# Mutational analysis of an antibody Fv against a SUI1 domain-containing protein

The target is a SUI1 domain-containing protein from Oxymonadida, possibly a single domain of it. Its binding site comprises two helical segments and nearby loops.

Target sequence: MSTNIPGITQVDPFKSEIEETAAGADGLIHLRVQNRVGKKKVTTITGFNDMVNFDAVLKRLQKDFNCGGSIVDDKEFGRVLRVNGDFRDQLKKFLVDNGMVHENQIKIHVG

Starting Fv: VH: DVQLQESGPGLVKPSQSLSLTCTVTGYSITDYGLWNWIRQFPGNELEWMGYINEFDMTSYNPSLKSRISITRDTSKNQFFLQLNPVTTEDTATYYCARADTKNYLLDYWGQGTLVTVSA VL: DIKMTQSPSLMSASPGEKVTMTCSASSSINSIYWYQQKPRSSPKPWIYLTSNLASGVPARFSGSGSGTSYSLTISSMEAEDAATYYCQQYSYLRYTFGAGTKLEIK

Co-folded model of the target and the binder:
């Protein structure tokens, strides 16, 4: 069952002025949660540009969120950062606080 | 205590590259922070140039984006400014500064280094 | 981009006078920051998040404002307060400074 409530993030009117954010070509970072076996959840982050130090980000998230995680290459989404648990809101705050993206460049997907 | 110190040549010729180093002591540049370059022109106007964060993500002043590069070397606890090419209008005192990621205050500044761009 | 306009560019005050200087943003911002600079010195953090005094700043200083209009106030001018004060904002991953208000002692 798909909902038609879009996680459409309003396109930032300053998108062309913020060329060197952590967001890649489409200018958006996507936060999704997927259910795994049992009650476990995984949050994925996609849309980073290639200049971002993915290993350093993952190491910091594992420390700050006290969680496991990994970096994987996906055919559709490219380089994907995963953290174990539902951390969508915390990841949004983390990315904004560390000067990586503006809040309106983050799309949180519901289900 | 956290200290930042700028170094590099004080005189650069027009059309060449300006390269500066910020050496950080008392704090790791791999910890929380935005690592900034800011310059002050002879008329005392301050201009933010850009930063690099602890994840190597950069943000630049749009007026400089075609000429500026900020990089770092974590093994030496240093970050760098490159501005290329320069003109006499780039004559300024250059500061490096850290911003706190919780409140974005530029809380530690170097003492500044004067760079003169002259033939 | 967001422009910061400081007013006045130059002012004088006698010891004991109340001093107020302003900083305007071209569009609404969430917070403002102030720095004090004396000749031949780097800027010093002074006020952050609109109203919080940085470490070591005397209690006679205060900051206020919201939206596009912000101010720095000294309740009673002292000679050591003579300096240039810069306001600054951070939005959209960018820092922007005002042109400064130079405060002199009479």
């Amino acid at each position: 069952m798909s909902t038609n409530i879009p996680g459409i993030t309003q396109v930032d009117p300053f998108k062309s002025e913020i060329e060197e954010t952590a967001a890649g070509a489409d200018g958006l970072i996507h936060l999704r949660v997927q259910n795994r076996v049992g009650k476990k959840k995984v949050t994925t982050i996609t849309g980073f540009n290639d200049m971002v130090n993915f290993d350093a980000v993952l190491k910091r998230l594992q420390k700050d969120f006290n969680c496991g995680g990994s970096i994987v290459d996906d055919k559709e989404f490219g380089r994907v950062l995963r953290v174990n648990g539902d951390f969508r809101d915390q990841l949004k705050k983390f990315l904004v606080d560390n000067g990586m993206v503006h809040e309106n460049q983050i799309k949180i997907h519901v289900g | 205590d956290v200290q930042l110190q700028e170094s590099g040549p004080g005189l650069v010729k027009p059309s060449q590259s300006l390269s500066l180093t910020c050496t950080v002591t008392g704090y790791s540049i791999t910890d929380y922070g935005l690592w900034n370059w800011i310059r002050q022109f002879p008329g005392n106007e301050l201009e933010w140039m850009g930063y690099i964060n602890e994840f190597d993500m950069t943000s630049y002043n749009p007026s400089l984006k075609s000429r500026i590069s900020i990089t770092r070397d974590t093994s030496k606890n240093q970050f760098f400014l490159q501005l290329n090419p320069v003109t006499t209008e780039d004559t300024a005192t250059y500061y490096c500064a850290r911003a706190d990621t919780k409140n974005y205050l530029l809380d530690y500044w170097g003492q500044g280094t004067l760079v003169t761009v002259s033939a | 981009d967001i422009k910061m306009t400081q007013s006045p560019s130059l002012m004088s005050a006698s010891p004991g006078e109340k001093v107020t200087m302003t900083c305007s943003a071209s569009s609404s911002i969430n917070s403002i920051y102030w720095y004090q600079q004396k000749p031949r010195s780097s800027p010093k953090p002074w006020i952050y998040l609109t109203s919080n005094l940085a470490s070591g700043v005397p209690a006679r200083f205060s900051g206020s404002g919201s939206g596009t209009s912000y101010s720095l106030t000294i309740s009673s001018m002292e000679a050591e307060d003579a300096a240039t004060y810069y306001c600054q904002q951070y939005s959209y991953l960018r820092y922007t400074f005002g042109a400064g208000t130079k405060l002199e002692i009479k």

All structures and binding outcomes described here are computational predictions, not measurements. Numbering is sequential along each chain; binder residues are marked VH or VL, and unmarked residues belong to the target.

In the starting model, VH Phe55 lies against target Ala56, Val57, Arg60, Phe94, Asn98 and Met100. VH Tyr51 and VH Asn53 hydrogen-bond to the backbone of Gly99 and Asn98, respectively. Each mutant is compared with the reference, the best design up to that point.

## 1. VH p.Thr30Trp + p.Met57Trp + p.Thr101Glu

VH Thr30 makes a backbone hydrogen bond to Arg60, VH Met57 rests against Thr21, Ala22 and Met100, and VH Thr101 grazes Asp97 and Asn98. Predicted effect on the binder's hold: far looser. The mutant cannot be placed reliably and is dropped. Two bulky tryptophans may crowd the interface, but no mutation is isolated.

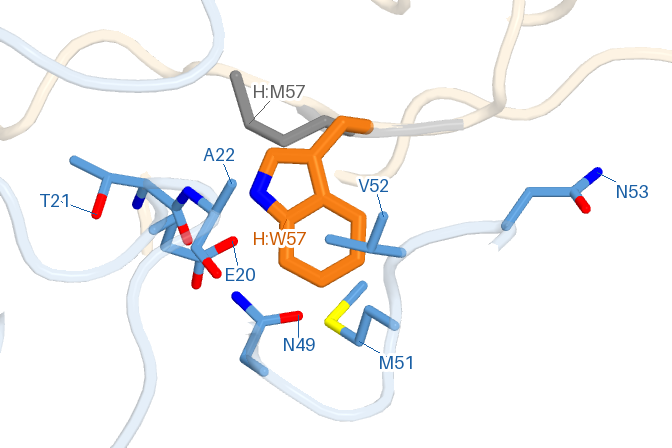
VH p.Met57Trp overlaid on the earlier pose, with the old side chain gray, the new one orange and target residues, including Thr21, Ala22 and Val52, blue. Here and below, any dashes link polar atoms that lie close in one sampled model; the description keeps to bonds found in a majority of the models.

## 2. VH p.Tyr32Asp + p.Glu54Tyr

VH Tyr32 in CDR-H1 contacts Arg60 and hydrogen-bonds to Asp64, while VH Glu54 in CDR-H2 forms a salt bridge with Arg60. Modelled engagement of the target wanes sharply, and the reference stands. No dependable pose emerges. Replacing an aromatic ring with a carboxylate near Asp64 is one plausible cause, and added bulk at VH 54 is another.

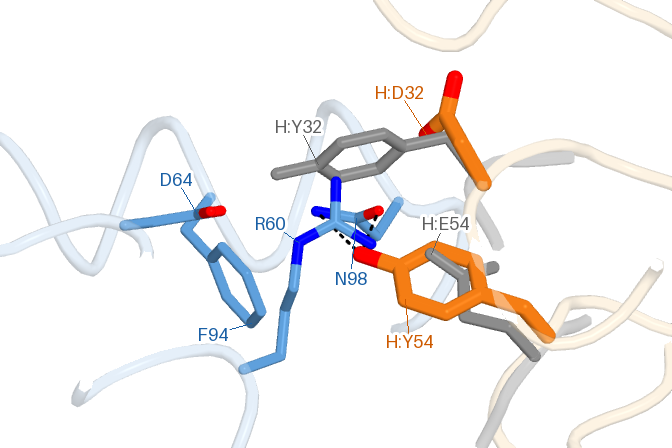
VH p.Tyr32Asp + p.Glu54Tyr with target Arg60, Asp64, Phe94 and Asn98.

## 3. VH p.Asp31Glu + p.Leu34Ala + VL p.Leu93Ile

VH Asp31 lightly touches Arg60, and VH Leu34 brushes Asn98 and Gly99. VL Leu93 in CDR-L3 lies against Thr21, Gly99, Met100 and Val101. The expected effect is weaker binding, so the mutations are discarded.

The pose shifts: VH Glu31 pairs with target Lys59, VH Ala34 has no stable contact, and VL Ile93 retains only Gly99. The hydrogen bonds from VH Thr30 and VH Tyr51 disappear. One or both leucines may help seat the Fv.

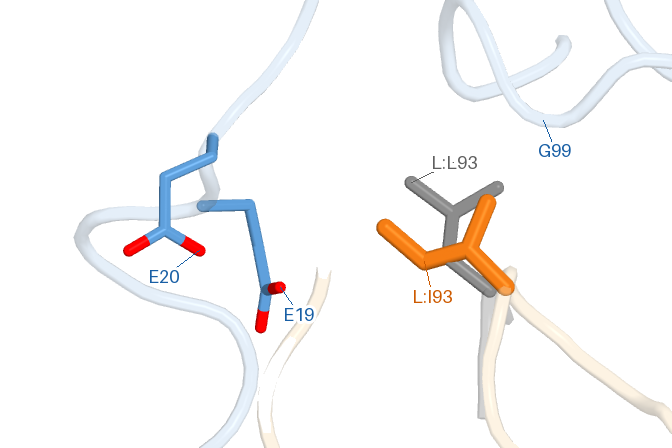
VL p.Leu93Ile near target Glu19, Glu20 and Gly99, with the old binder overlaid on the new pose.

## 4. VH p.Glu54Pro

This mutation removes the carboxylate that pairs with Arg60. It rates as a winner for predicted binding and becomes the reference.

VH Pro54 only grazes Arg60 and Asn98. Framework residue VH Lys65 gains contact with Glu20, while VL Arg94 loses its salt bridge to Glu17. These contacts do not readily explain the gain. Proline may restrain CDR-H2 in a shape that suits the adjacent VH Phe55.

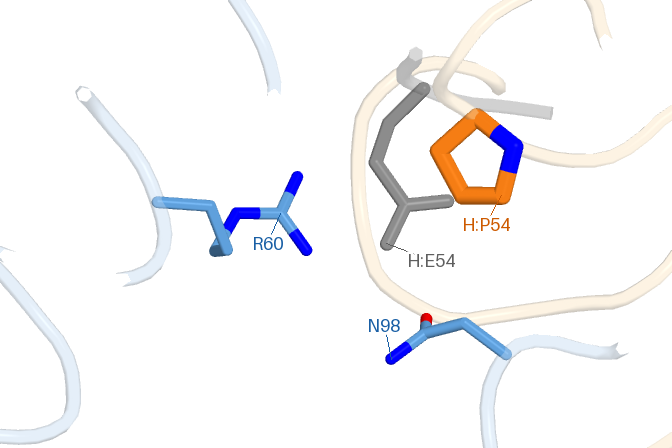
VH p.Glu54Pro with target Arg60 and Asn98.

## 5. VH p.Met57Val + p.Thr101Glu + VL p.Tyr92Gly

In the reference, VH Met57 contacts Thr21, Ala22 and Met100, VH Thr101 in CDR-H3 meets Asp97, and VL Tyr92 lies against Glu17 and His102. Predicted effect on the binder's hold: far tighter. All three mutations are carried forward.

VH Val57 keeps Ala22 and Met100, whereas VH Glu101 and VL Gly92 only skim Asp97 and His102, respectively. VH Asp31 gains a backbone hydrogen bond to Arg60, and both the VH Phe55 backbone and VH Asp56 regain hydrogen bonds to target Asn53. Smaller side chains may let the VH loops settle better, although the credit cannot be divided.

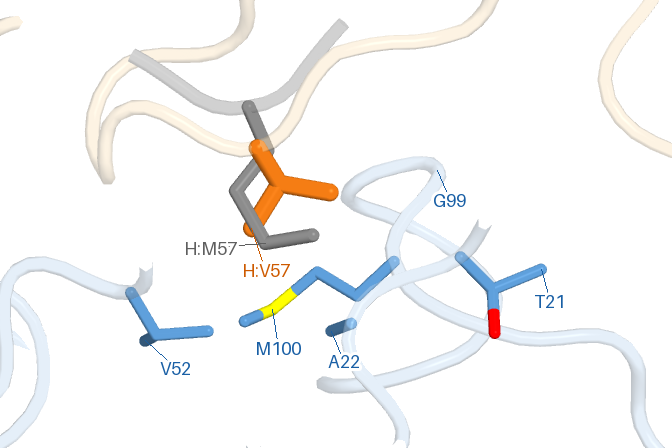
VH p.Met57Val with target Thr21, Ala22, Val52, Gly99 and Met100.

## 6. VL p.Tyr95Trp

VL Tyr95 in CDR-L3 has no lasting contact with the target. Computed engagement persists essentially unchanged, and the reference is retained. Tryptophan makes no stable contact either, which probably explains the tolerance, though VH Val57 picks up Thr21.

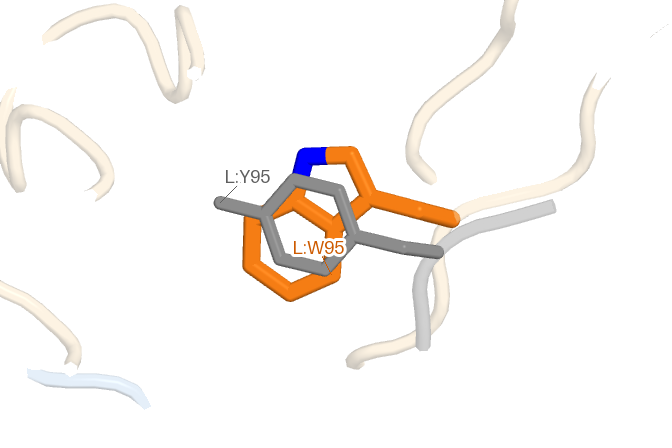
VL p.Tyr95Trp, with no target residue near enough to draw.

## 7. VH p.Tyr32Glu + p.Pro54Leu

VH Tyr32 leans on Arg60 and hydrogen-bonds to Asp64, while VH Pro54 brushes Ala56 and Arg60. Binding is expected to become much weaker, and neither mutation is kept.

VH Glu32 forms a salt bridge with Arg60 but lacks the bond to Asp64, and VH Leu54 makes only marginal contact. VH Asp31 loses its hydrogen bond to Arg60, and VH Asp56 its packing against target Asn53. The new charge pair apparently cannot offset losing the tyrosine, the proline or both.

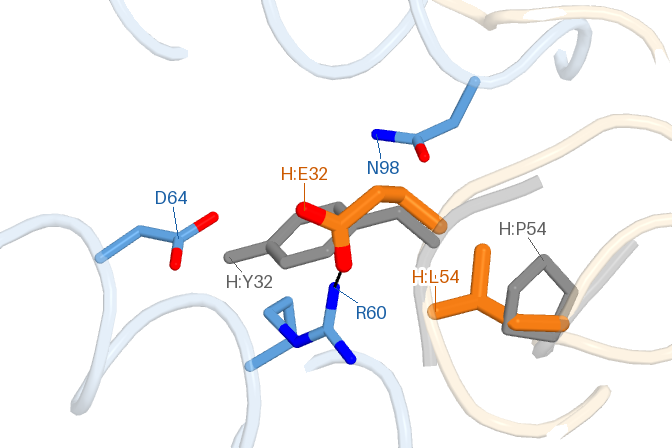
VH p.Tyr32Glu + p.Pro54Leu with target Arg60, Asp64 and Asn98.

## 8. VH p.Asp31Glu + p.Tyr104Lys

VH Asp31 makes a backbone hydrogen bond to Arg60, and VH Tyr104 in CDR-H3 now scarcely reaches Val96 and Asp97. The pair counts as a winner for modelled binding and becomes the reference.

VH Glu31 keeps the backbone bond and adds a salt bridge with Lys63, while VH Lys104 hydrogen-bonds to the Asp97 backbone. Glutamate's longer reach could help, as could a flexible, positive side chain beside an acidic helix end.

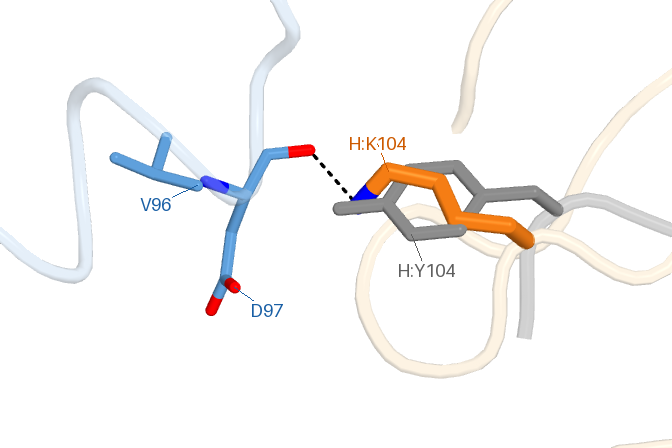
VH p.Tyr104Lys with target Val96 and Asp97.

## 9. VH p.Val57Met + p.Glu101Thr

These mutations restore the starting residues where VH Val57 contacts Ala22 and Met100 and VH Glu101 contacts Asp97. Predicted effect on the binder's hold: looser. The reference stands.

VH Met57 exchanges Ala22 for Thr21, and VH Thr101 still meets Asp97. VH Tyr32 gains Phe94 and Asn98, but VH Glu31 loses its links to Arg60 and Lys63. This suggests that VH Val57, VH Glu101 or both help position CDR-H1 indirectly.

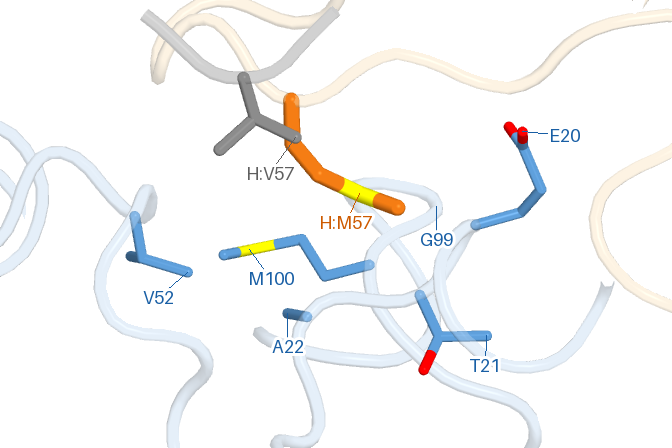
VH p.Val57Met with target residues including Thr21, Ala22 and Met100.

## 10. VH p.Pro54Lys

VH Pro54 makes only glancing contact with Ala56, Arg60 and Asn98. Predicted engagement wanes steeply, so proline stays. The model finds no trustworthy placement for the mutant. Lysine may both relax the loop and bring an unfavorable positive charge close to Arg60.

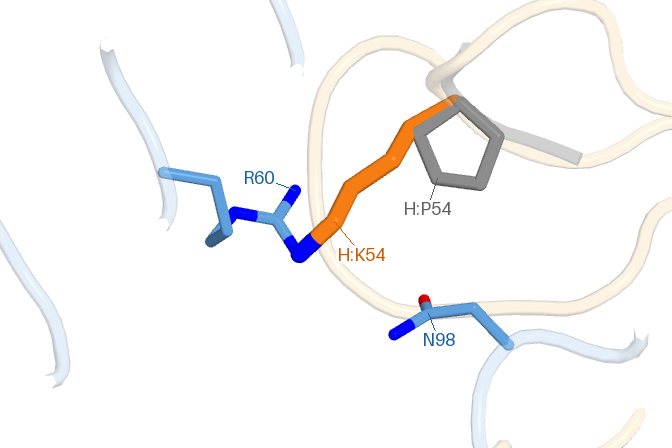
VH p.Pro54Lys overlaid on the earlier pose, beside target Arg60 and Asn98.

## 11. VH p.Thr58Asn

VH Thr58 in CDR-H2 just reaches Glu20. Binding is expected to be neither stronger nor weaker, and the mutation is not adopted. VH Asn58 touches Glu20 just as lightly, consistent with a peripheral position. VH Lys102 comes near the like-charged target Lys93 without evident net cost.

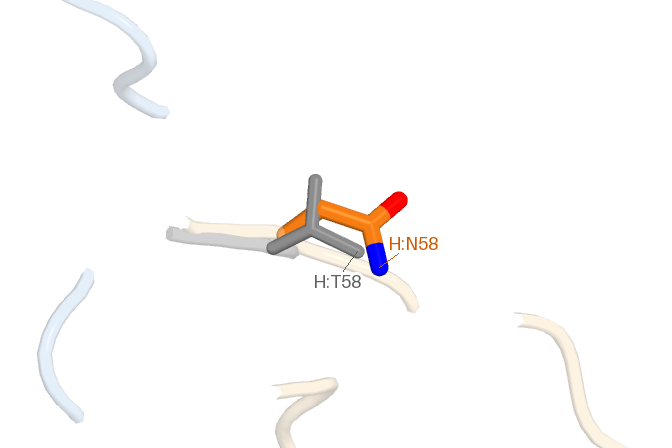
VH p.Thr58Asn, with no target residue within drawing range.

## 12. VH p.Phe55Tyr + p.Glu101Leu + VL p.Leu93Gln

VH Phe55 occupies the largely hydrophobic patch around target Val57, Phe94 and Met100 and bonds backbone to backbone with target Asn53. VH Glu101 contacts Asp97, and VL Leu93 contacts Thr21, Gly99, Val101 and His102. The combination is a heavy loser for predicted binding and is discarded.

No reliable complex is obtained. Burying a hydroxyl in the patch could be costly, but so could the lost charge at VH 101 or the added polarity at VL 93.

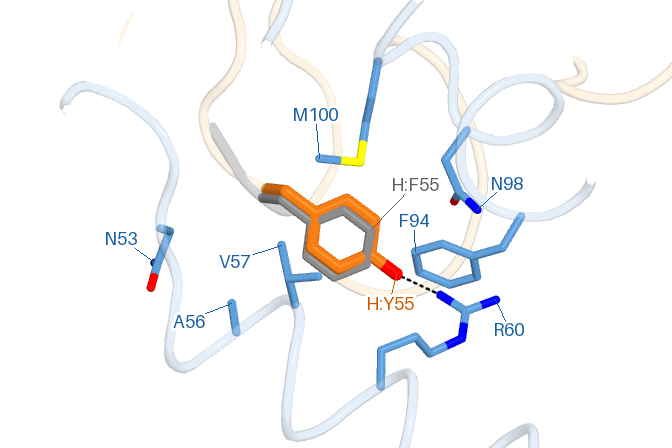
VH p.Phe55Tyr with target residues including Val57, Arg60, Phe94 and Met100.

## 13. VH p.Ser59Lys

VH Ser59 in CDR-H2 grazes Glu20. Predicted effect on the binder's hold: neither tighter nor looser. The reference is unchanged. VH Lys59 forms a salt bridge with Glu19, while VL Leu93 loses Thr21. The changes may cancel, or a charge pair at the rim may simply be worth little.

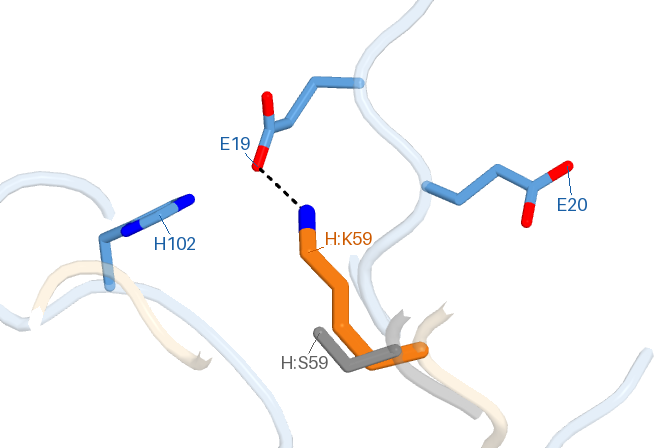
VH p.Ser59Lys with target Glu19, Glu20 and His102.

## 14. VL p.Ile29Val

VL Ile29 in CDR-L1 makes no sustained target contact. Modelled engagement persists at about the same level, and isoleucine is retained. Valine also stays off the target, so trimming one carbon here probably leaves the interface undisturbed.

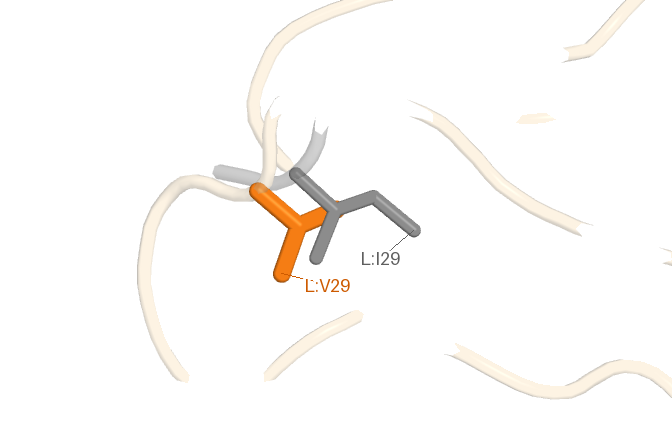
VL p.Ile29Val, with no target residue close enough to show.

## 15. VH p.Glu31Gly

VH Glu31 provides a backbone hydrogen bond to Arg60 and a salt bridge with Lys63. Expected binding is about as strong as before, and the reference stands.

VH Gly31 keeps the backbone bond without the salt bridge, which therefore appears dispensable. This points toward VH Lys104 as the source of the gain in mutant 8, although that mutation is not tested alone.

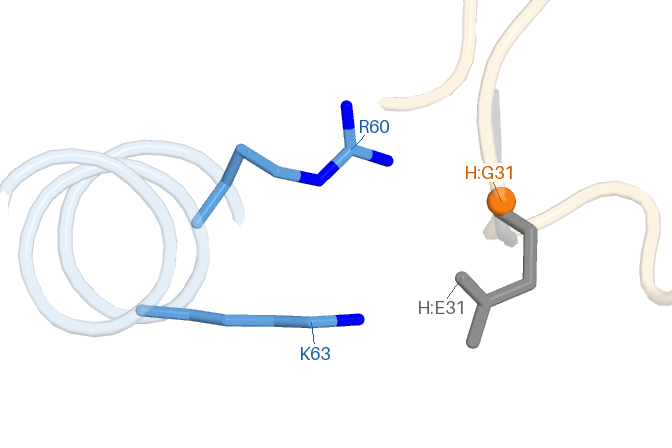
VH p.Glu31Gly with target Arg60 and Lys63.

## 16. VL p.Leu93Val

VL Leu93 rests against Thr21, Gly99, Val101 and His102. The mutation rates as neutral for predicted binding and is not carried forward.

VL Val93 exchanges His102 for Glu19 and keeps the other contacts. VH Val57 gains Thr21, while VH Tyr32 loses its packing against Asp64. A smaller aliphatic residue seems sufficient, which cautions against blaming the similarly branched isoleucine alone in mutant 3.

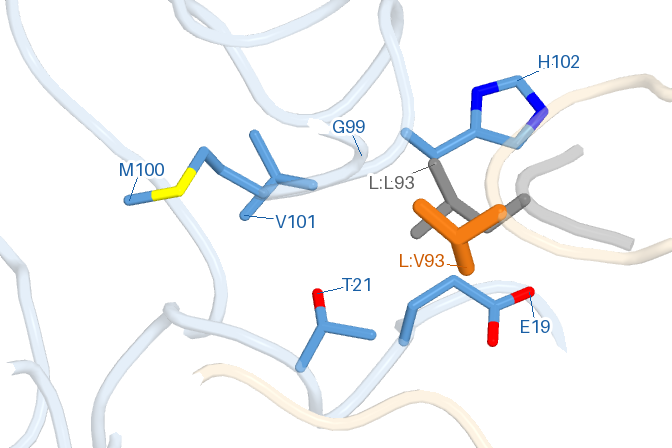
VL p.Leu93Val with target residues including Glu19, Thr21, Gly99, Val101 and His102.

## Final design and target preferences

The best design is mutant 8, which is predicted to bind far better than the starting Fv. It carries VH p.Asp31Glu + p.Glu54Pro + p.Met57Val + p.Thr101Glu + p.Tyr104Lys + VL p.Tyr92Gly, and its interface is modelled with confidence.

Final Fv: VH: DVQLQESGPGLVKPSQSLSLTCTVTGYSITEYGLWNWIRQFPGNELEWMGYINPFDVTSYNPSLKSRISITRDTSKNQFFLQLNPVTTEDTATYYCARADEKNKLLDYWGQGTLVTVSA VL: DIKMTQSPSLMSASPGEKVTMTCSASSSINSIYWYQQKPRSSPKPWIYLTSNLASGVPARFSGSGSGTSYSLTISSMEAEDAATYYCQQYSGLRYTFGAGTKLEIK

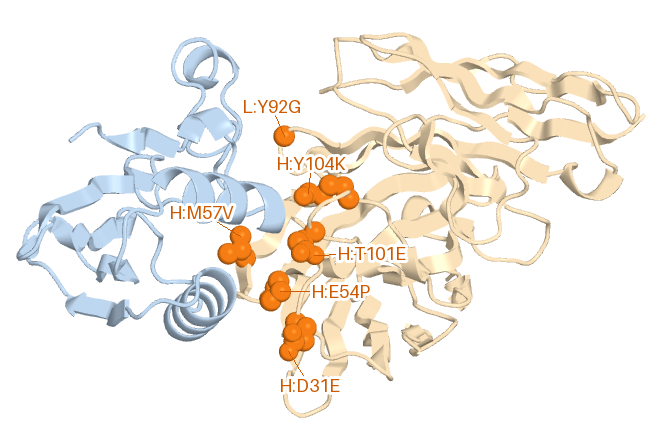
The final complex, with the target pale blue, the binder pale orange and side chains that differ from the start as orange spheres.

The predictions favor an interface centered on a nonpolar aromatic ring, VH Phe55, set against both target helices. VH Tyr32 adds a ring against Arg60 and a hydrogen bond to Asp64. Further hydrogen bonds link VH 30 and 31 to Arg60, VH Tyr51 and VH Asn53 to the target backbone, and VH Asp56 to target Asn53.

Around this core, proline at VH 54 is the only gain traced to a single mutation. Compact valine at VH 57, glutamate at VH 101, lysine at VH 104 and glycine at VL 92 are favored in combination with other changes. An aliphatic leucine or valine suits VL 93.

The predictions argue against lysine at VH 54. Combined mutants also suggest, less certainly, avoiding acidic residues at VH 32, tryptophan at VH 30 or 57, and added polarity at VH 55 or VL 93. Extra salt bridges bring no clear predicted benefit, so loop shape and close fit appear to deserve priority over added charge pairs.